# Nanobody mutations against RNA polymerase II subunit RPB7

The target is DNA-directed RNA polymerase II subunit RPB7.

Target sequence: MSRDIVIHPKYLGPQLNQFIQRRLLLEVEGKCDGVYGFIIAVTTIDHIGLGKITVGQGFVSYPLNFKAVVFRPFKGEVLDAVVEKVNNVGIFAQAGPLMCFISRYNIPDTIQFDPSGGQPCYKSQNEESVIKEGDAIRLRLINIRVELNEISAAATIREDYLGKL

Starting nanobody, numbered sequentially along the chain: EVQLVESGGGQVETGGSLRLSCQASGSTSSIYTMAWFRQRPGKEREFVATIFVFIGRATYGSSVKGRFTISRDNAKSTVYLQMNSLKPEDTAVYYCYAQLRRSSSWGQGTQVTVSS

Modelled complex:
């Protein structure tokens, strides 16, 4: 993978490589790339190229080549996620860097939306299963949406091994 | 926002073992990756190991592969680094790192010294 890293002139000095490397981590880790997926952690910096001074500002641009651990979601994967939001259309859950949406049609019929009380939730008739904001759930990806700098997914909890953990 | 506290560092002989711990506190449910980095004397910070919280997969730096094992205890929000067959070149400050959706957090570091 490659990135151009821009450094303010005040960081030019004996610790320049440390600043360049730290800057790479801040710019790429936790970001989504439509080709590679979510960049989780940089593992190796293969090359730091020669700096190029930008016109008018005096900043220095360094081309870097690096390797990283990535997460690319695939249809059919089973992931653990944290519920971010619950409403009458479904459950929004975060599986690592991936935002997942579980529509109400992908929630078992035995678990219904309950807007009453202090916190909206999906709960079973006997209240043995309650899914609300902050809960851990296991879901399966059923559709992946890829945009330029964003990946999201639709998911289901309709199977016996899925749902609240 | 999370806080990370490392422990388990110390002095050990070549060929020995140590187990580092990193306890996370605060908004720990938003953490999706935890990792260890180290900085050896006079060297740049280097990647040691990472574990994906949401899938349980681990990845290692080439210099520690086969000797170090990263694991986690979700109930305690704690990540461990088991370091075996230690060498003098493993002497470093070891830093815990957590990746959240829109932020990251570093621990203060714990010193590991491997004597000849």
């Amino acid at each position: 993978m490659s990135r151009d890293i821009v450094i303010h002139p005040k960081y030019l000095g004996p610790q320049l490589n440390q600043f360049i490397q730290r800057r790479l981590l801040l710019e790429v880790e936790g970001k989504c790339d439509g080709v590679y997926g979510f960049i989780i952690a940089v593992t190796t910096i293969d090359h730091i190229g020669l700096g190029k001074i930008t016109v008018g500002q005096g900043f220095v641009s360094y081309p870097l080549n690096f390797k990283a651990v990535v997460f690319r979601p695939f249809k059919g994967e089973v992931l653990d996620a944290v519920v971010e939001k619950v409403n009458n259309v479904g459950i929004f859950a975060q599986a690592g860097p991936l935002m997942c949406f579980i529509s109400r049609y992908n929630i078992p019929d035995t678990i219904q939306f309950d807007p009453s009380g202090g916190q909206p939730c999906y709960k079973s008739q006997n209240e043995e299963s309650v899914i609300k904001e902050g809960d851990a759930i296991r879901l399966r990806l059923i559709n992946i949406r890829v945009e330029l700098n964003e990946i999201s997914a639709a998911a289901t909890i309709r199977e016996d091994y899925l749902g609240k953990l | 926002e999370v806080q990370l506290v490392e422990s388990g560092g110390g002095q050990v002989e070549t060929g020995g073992s140590l187990r580092l711990s990193c306890q996370a506190s605060g908004s720990t449910s938003s953490i999706y990756t935890m990792a260890w980095f180290r900085q050896r004397p006079g060297k740049e910070r280097e990647f040691v190991a990472t574990i994906f919280v949401f899938i349980g997969r681990a990845t290692y730096g080439s210099s520690v592969k086969g000797r170090f094992t990263i694991s986690r205890d979700n109930a305690k929000s704690t990540v461990y680094l088991q370091m075996n067959s230690l060498k003098p070149e493993d002497t470093a400050v070891y830093y815990c790192y957590a990746q959240l959706r829109r932020s990251s957090s570093w621990g203060q570091g714990t010193q590991v010294t491997v004597s000849s």

All structures and binding effects here are computed rather than measured, and may be mistaken.

## The CDR loops and target Glu29

Round 1 makes F52I/Y97R, in CDR2 and CDR3. The starting nanobody cannot be placed reliably on the target, so neither old residue has known contacts. The result is a large predicted gain, and this becomes the working design. Ile52 rests against target Val69, while Arg97 forms a salt bridge with target Glu29. That charge pair plausibly anchors the complex, though either mutation could be responsible.

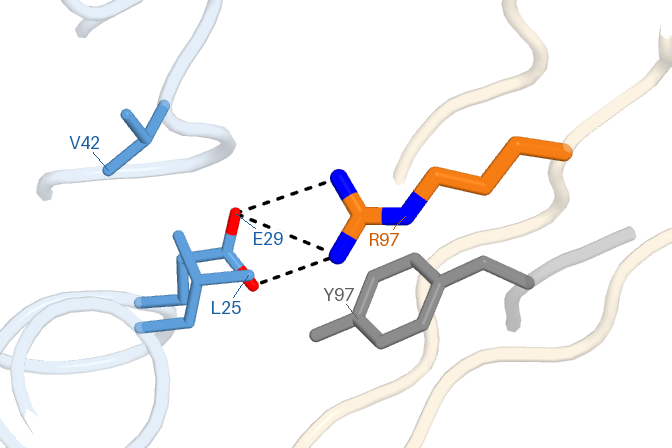
Y97R near target Leu25, Glu29 and Val42, with the old side chain gray, the new one orange and target residues blue. Each close-up shows one of several predicted models, with close polar atoms joined by dashes; the text counts only contacts that most of the models share.

Round 2 tries S29N/R97L. The binder's Ser29, in CDR1, only grazes target Val82, while Arg97 holds the salt bridge. Predicted binding is much weaker, and the pair is dropped. No dependable pose remains. Leucine cannot pair with a carboxylate, a likely cause, although Asn29 may contribute.

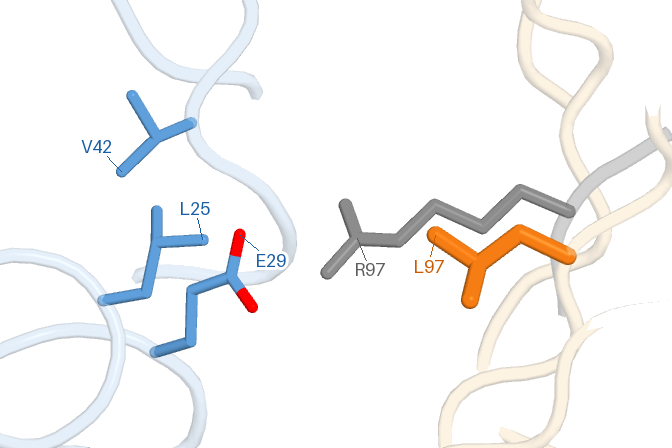
R97L beside target Leu25, Glu29 and Val42.

## CDR2 and the surface around target Asp80 and Gly96

Round 3 tests F54I, replacing a CDR2 ring that lies against target Phe71, Ala95, Gly96 and Pro97. The mutation is predicted to be tolerated, with little change, and is not adopted. Ile54 reaches only Ala95 and Gly96. Elsewhere, Arg97 gains a hydrogen bond to the backbone of target Ile40, and Ile52 leaves target Val69. The ring appears dispensable.

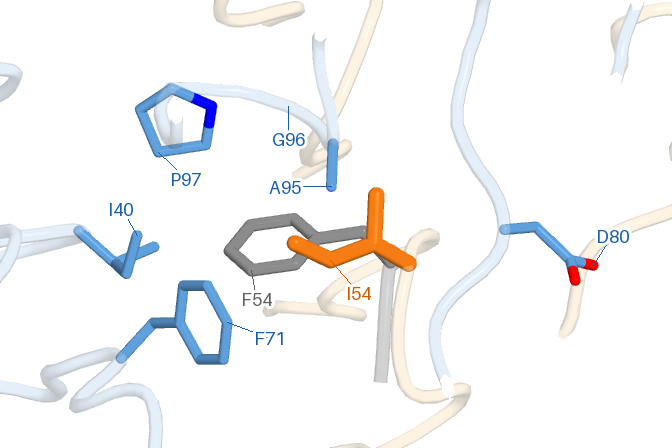
F54I among target Ile40, Phe71, Asp80, Ala95, Gly96 and Pro97.

In round 4, F54T replaces the same ring and its nonpolar contacts with a small side chain bearing a hydroxyl. It is predicted to improve binding greatly and joins the working design. Thr54 hydrogen-bonds to the backbones of target Asp80 and Gly96, and the pose shifts. Ile52 leaves target Val69, but Tyr32, Phe47 and Thr50 now meet target Gln94, Ala41 and Ile40, respectively. Since isoleucine brings no such benefit, the site probably rewards a compact group that can satisfy backbone polar atoms.

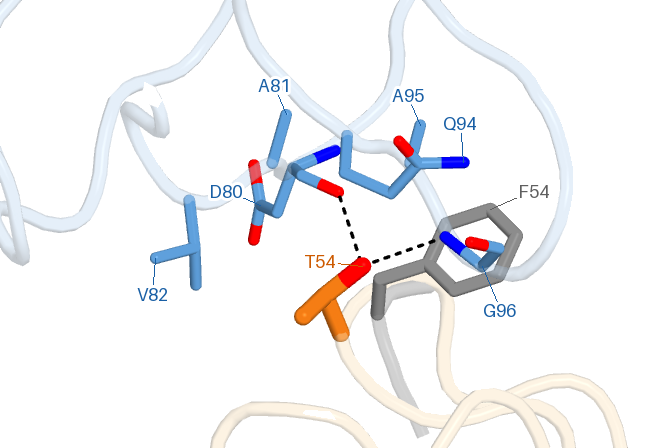
F54T near target Asp80, Val82, Gln94 and Gly96, with the old binder laid onto the new pose.

Round 5 combines T33I/T54D. Thr33, in CDR1, contacts target Ile40, and Thr54 makes its backbone hydrogen bonds. A large predicted loss rules the pair out. Ile33 still touches Ile40, but Asp54 merely brushes its surroundings, and Arg97 loses its bond to the Ile40 backbone. Aspartate normally cannot donate a hydrogen bond and may be repelled by target Asp80, though its effect is not isolated.

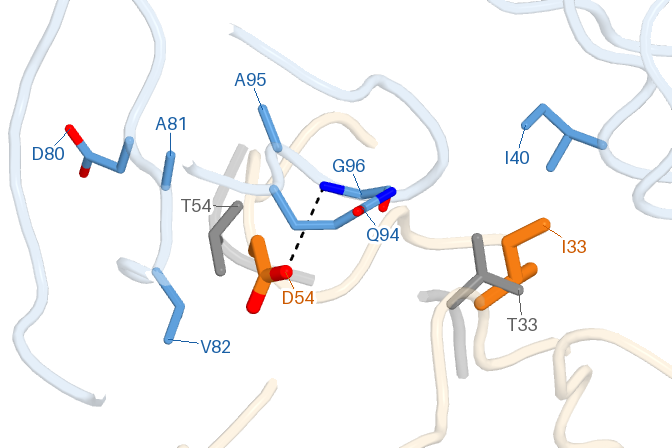
T33I/T54D with target Ile40, Asp80, Val82 and Gly96.

Round 6 introduces T54Y/T59F, changing the hydrogen-bonding Thr54 and a CDR2 threonine that sits against target Val69. The pair is predicted to impair binding and is set aside. Tyr54 lies along target Asp80, Ala81 and Val82 without the old hydrogen bonds. Phe59 keeps Val69, but Thr50 loses it. The added bulk apparently does not repay the lost contacts.

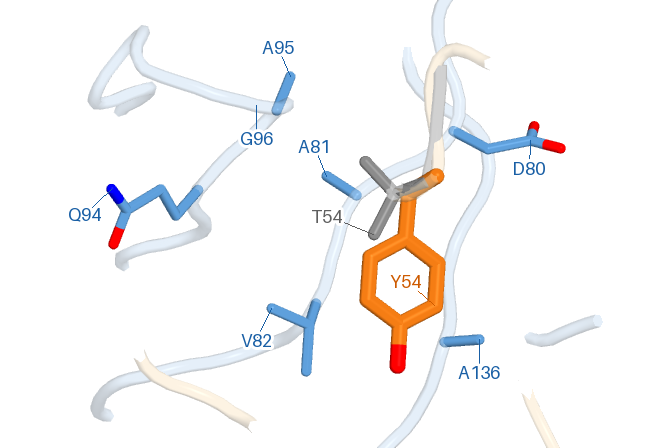
T54Y against target Asp80, Ala81, Val82 and Gly96.

Round 7 makes T54S/R97Q. Thr54 bonds to the target's Asp80 and Gly96 backbones, and Arg97 engages target Glu29 and the Ile40 backbone. The combination is predicted to be severely damaging and is discarded. The complex has no reliable arrangement. Serine retains a hydroxyl while glutamine gives up the charge, so position 97 is the likelier culprit, but serine is not cleared.

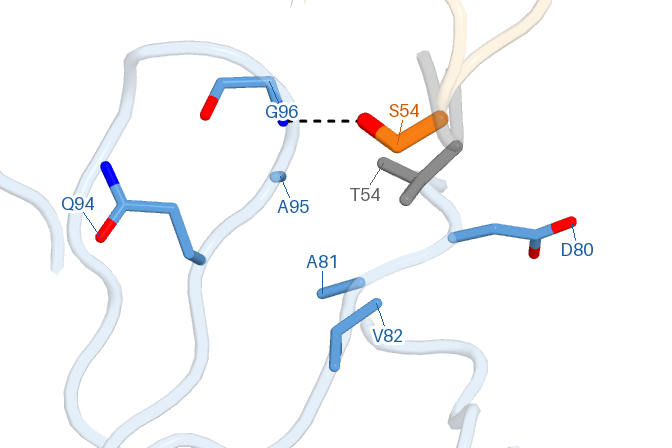
T54S near target Asp80, Ala81, Ala95 and Gly96.

## The binder's contacts with target Val69, Phe71 and Glu77

Round 8 pairs T54V/R57Q. Besides Thr54's hydrogen bonds, this involves CDR2's Arg57, which lies against target Phe71 and forms a salt bridge with target Glu77. Predicted binding is far weaker, so both old residues stay. The pose moves, Val54 touches only target Ala95, and Gln57 finds no lasting partner. Valine has threonine's shape without its hydroxyl, and glutamine lacks arginine's charge, so either polar loss could explain the result.

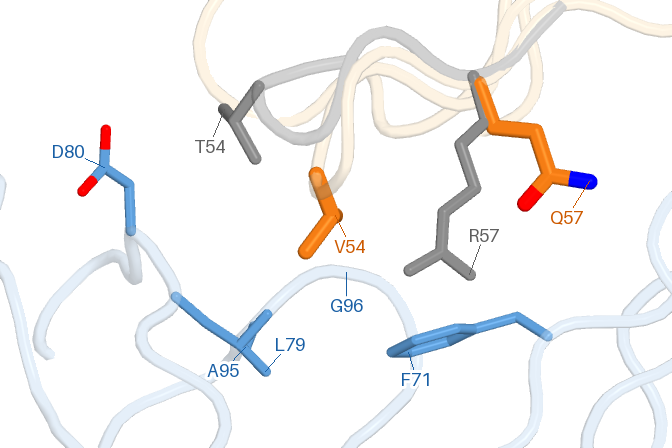
T54V/R57Q near target Phe71, Leu79, Asp80 and Gly96, with the old binder laid onto the new pose.

In round 9, R57K/R97N replaces the arginines paired with target Glu77 and Glu29. The predicted loss is large, and neither mutation is kept. No convincing pose emerges. Lysine preserves the charge but lacks arginine's flat guanidinium group, while asparagine is short and neutral. The outcome fits a need for Arg97 and leaves lysine's suitability at 57 unresolved.

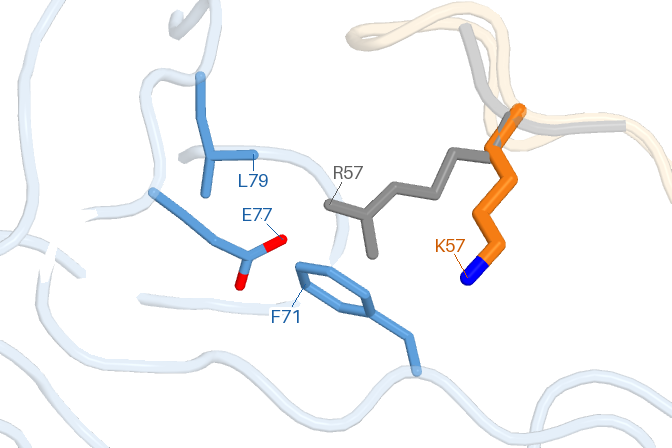
R57K beside target Phe71, Glu77 and Leu79.

Round 10 tries I52T/T59W. In the current pose, Ile52 touches target Ile40 and Phe71, and Thr59 touches target Val69. The mutations are predicted to impair binding sharply and are rejected. Thr52 makes no steady contact, Trp59 stays on Val69, and Thr54 loses its bond to target Asp80. A smaller, more polar residue probably suits the hydrophobic patch poorly, and tryptophan may also displace the loop.

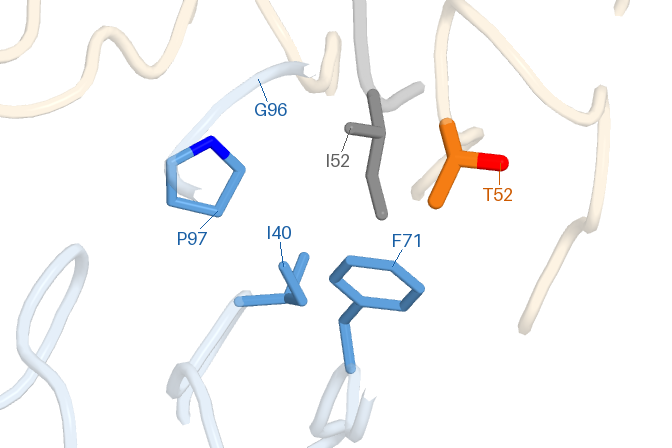
I52T among target Ile40, Phe71, Gly96 and Pro97.

Round 11 changes that Val69 contact alone, with T59I. Predicted binding is weaker, and Thr59 remains. Ile59 still meets target Val69, but Thr50 loses that residue and Ile52 loses target Ile40. As with phenylalanine and tryptophan, a larger side chain finds no new partner and may disturb neighboring contacts.

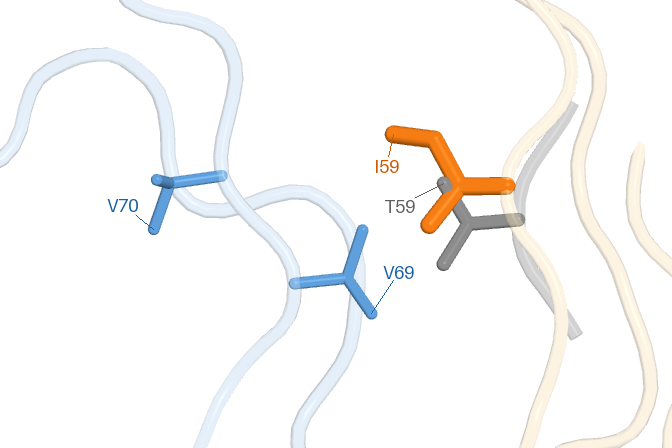
T59I next to target Val69 and Val70.

## CDR3 and target Glu29 and Gly30

Round 12 makes R101K/S104Y in CDR3. Arg101 just skims target Gly30, and Ser104 has no consistent contact. The pair is predicted to be advantageous and enters the working design. Tyr104 leans on target Glu29 and hydrogen-bonds to the backbones of Glu29 and Gly30, while Lys101 has no steady partner. Ile52 and Gln99 lose their packing on target Ile40 and Gly30, respectively. The new contacts suggest that tyrosine's reach supplies the gain, but neither mutation is tested alone.

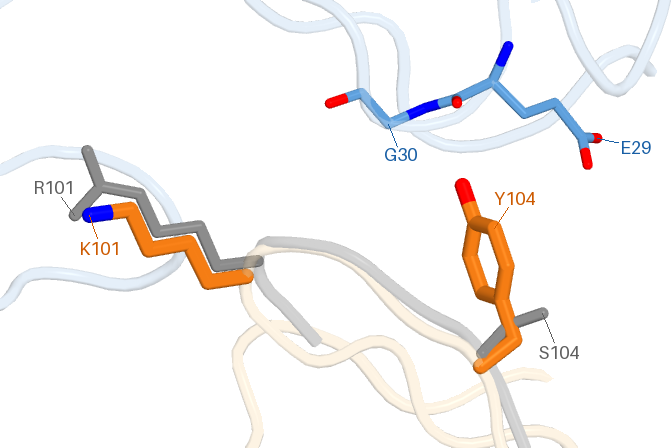
R101K/S104Y with target Glu29 and Gly30.

## Binder position 54 and the target's Leu79 to Val82 stretch

Round 13 tests T54R/I55T. Thr54 now touches target Ala81 as well as making its backbone bonds, and Ile55 nestles against target Phe71, Leu79 and Ala95. The pair is predicted to be highly damaging and is not retained. Arg54 only rests on target Asp80, Thr55 disengages, and the pose shifts. Lys101 gains a salt bridge with target Glu84, which apparently cannot offset the lost hydrogen bonds and hydrophobic packing.

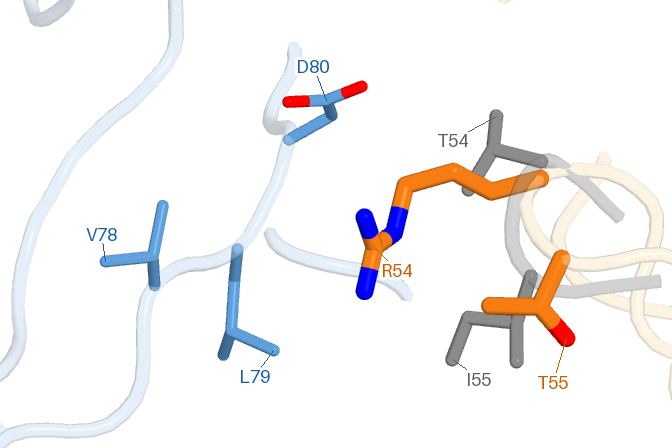
T54R/I55T near target Val78, Leu79 and Asp80, with the old binder laid onto the new pose.

Round 14 uses T54R/Q99M, again replacing the hydrogen-bonding threonine, along with a CDR3 glutamine that lightly touches target Gly30 and Ile40. A large predicted loss leaves the working design unchanged. Met99 sits more firmly on both residues, and Arg54 contacts target Asp80 and Val82 without forming a salt bridge. Val53 loses its main-chain hydrogen bond with target Gly96. Arginine may be too long to let CDR2 sit close to the target backbone.

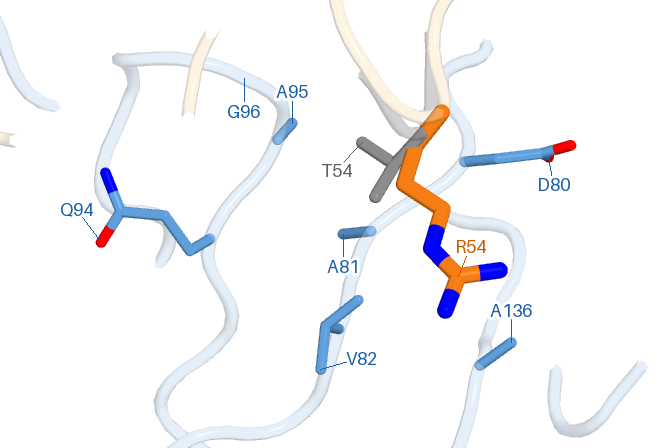
T54R beside target Asp80, Val82, Gln94 and Gly96.

Round 15 makes Y32T/T54Y. CDR1's Tyr32 covers target Gln94, Gly96 and Pro97, and Thr54 holds its backbone bonds. Predicted binding weakens, and the pair is dropped. Thr32 no longer reaches Gln94, while Tyr54 contacts target Ala81, Val82 and Ala136. Val53 loses its bond to target Gly96, and Tyr104 lets go of target Glu29. Again, broader packing at 54 seems a poor substitute for hydrogen bonds, though Thr32 may share the cost.

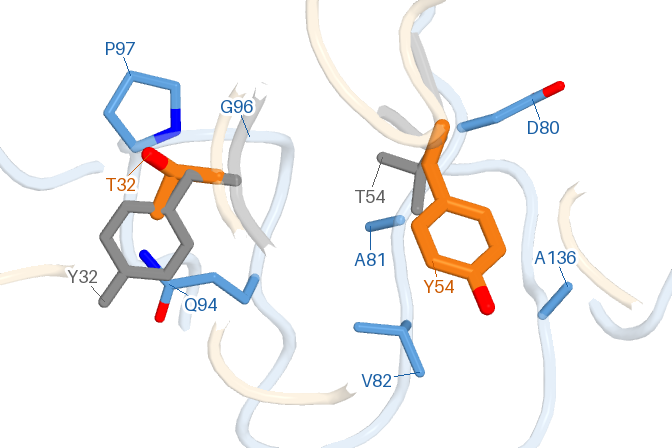
Y32T/T54Y with target Asp80, Val82, Gln94, Pro97 and Ala136.

## What the target wants from a binder

The best design is that of round 12, carrying F52I/F54T/Y97R/R101K/S104Y. Its interface is confidently modelled, and its predicted binding is far stronger than the starting nanobody's.

Best design: EVQLVESGGGQVETGGSLRLSCQASGSTSSIYTMAWFRQRPGKEREFVATIIVTIGRATYGSSVKGRFTISRDNAKSTVYLQMNSLKPEDTAVYYCRAQLKRSYSWGQGTQVTVSS

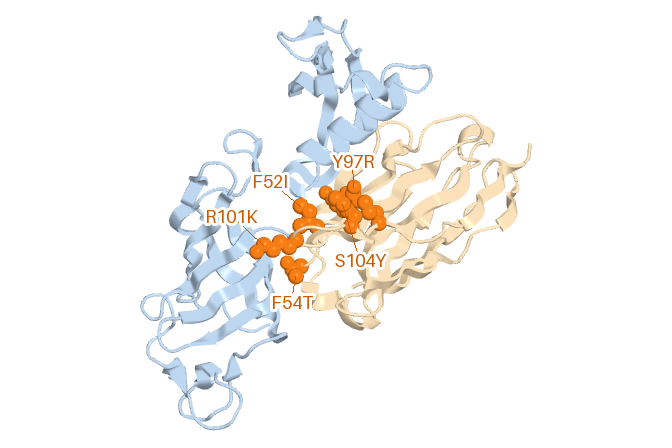
The whole final complex, with the target pale blue, the binder pale orange and side chains that differ from the start as orange spheres.

The predictions favor a binder that satisfies the target's exposed backbone. The clearest case is threonine at 54, bonding to target Asp80 and Gly96 beside the main-chain bond from Val53. Tyrosine at 104 appears to play a similar part at target Glu29 and Gly30. Arginines at 97 and 57 pair with target Glu29 and Glu77.

Between these polar anchors, the predictions favor keeping Ile52 and Ile55 on target Phe71, with Thr33, Thr50, Thr59 and framework Phe47 covering the surface around target Ile40 and Val69. Tyr32 covers target Gln94, Gly96 and Pro97.

They argue against bulky, charged or purely nonpolar residues at 54, larger hydrophobic ones at 59, threonine at 52 or 55, and neutral replacements for either arginine. Only F54I, F54T and T59I are tested singly, so the other preferences are inferred from paired mutations and modelled contacts.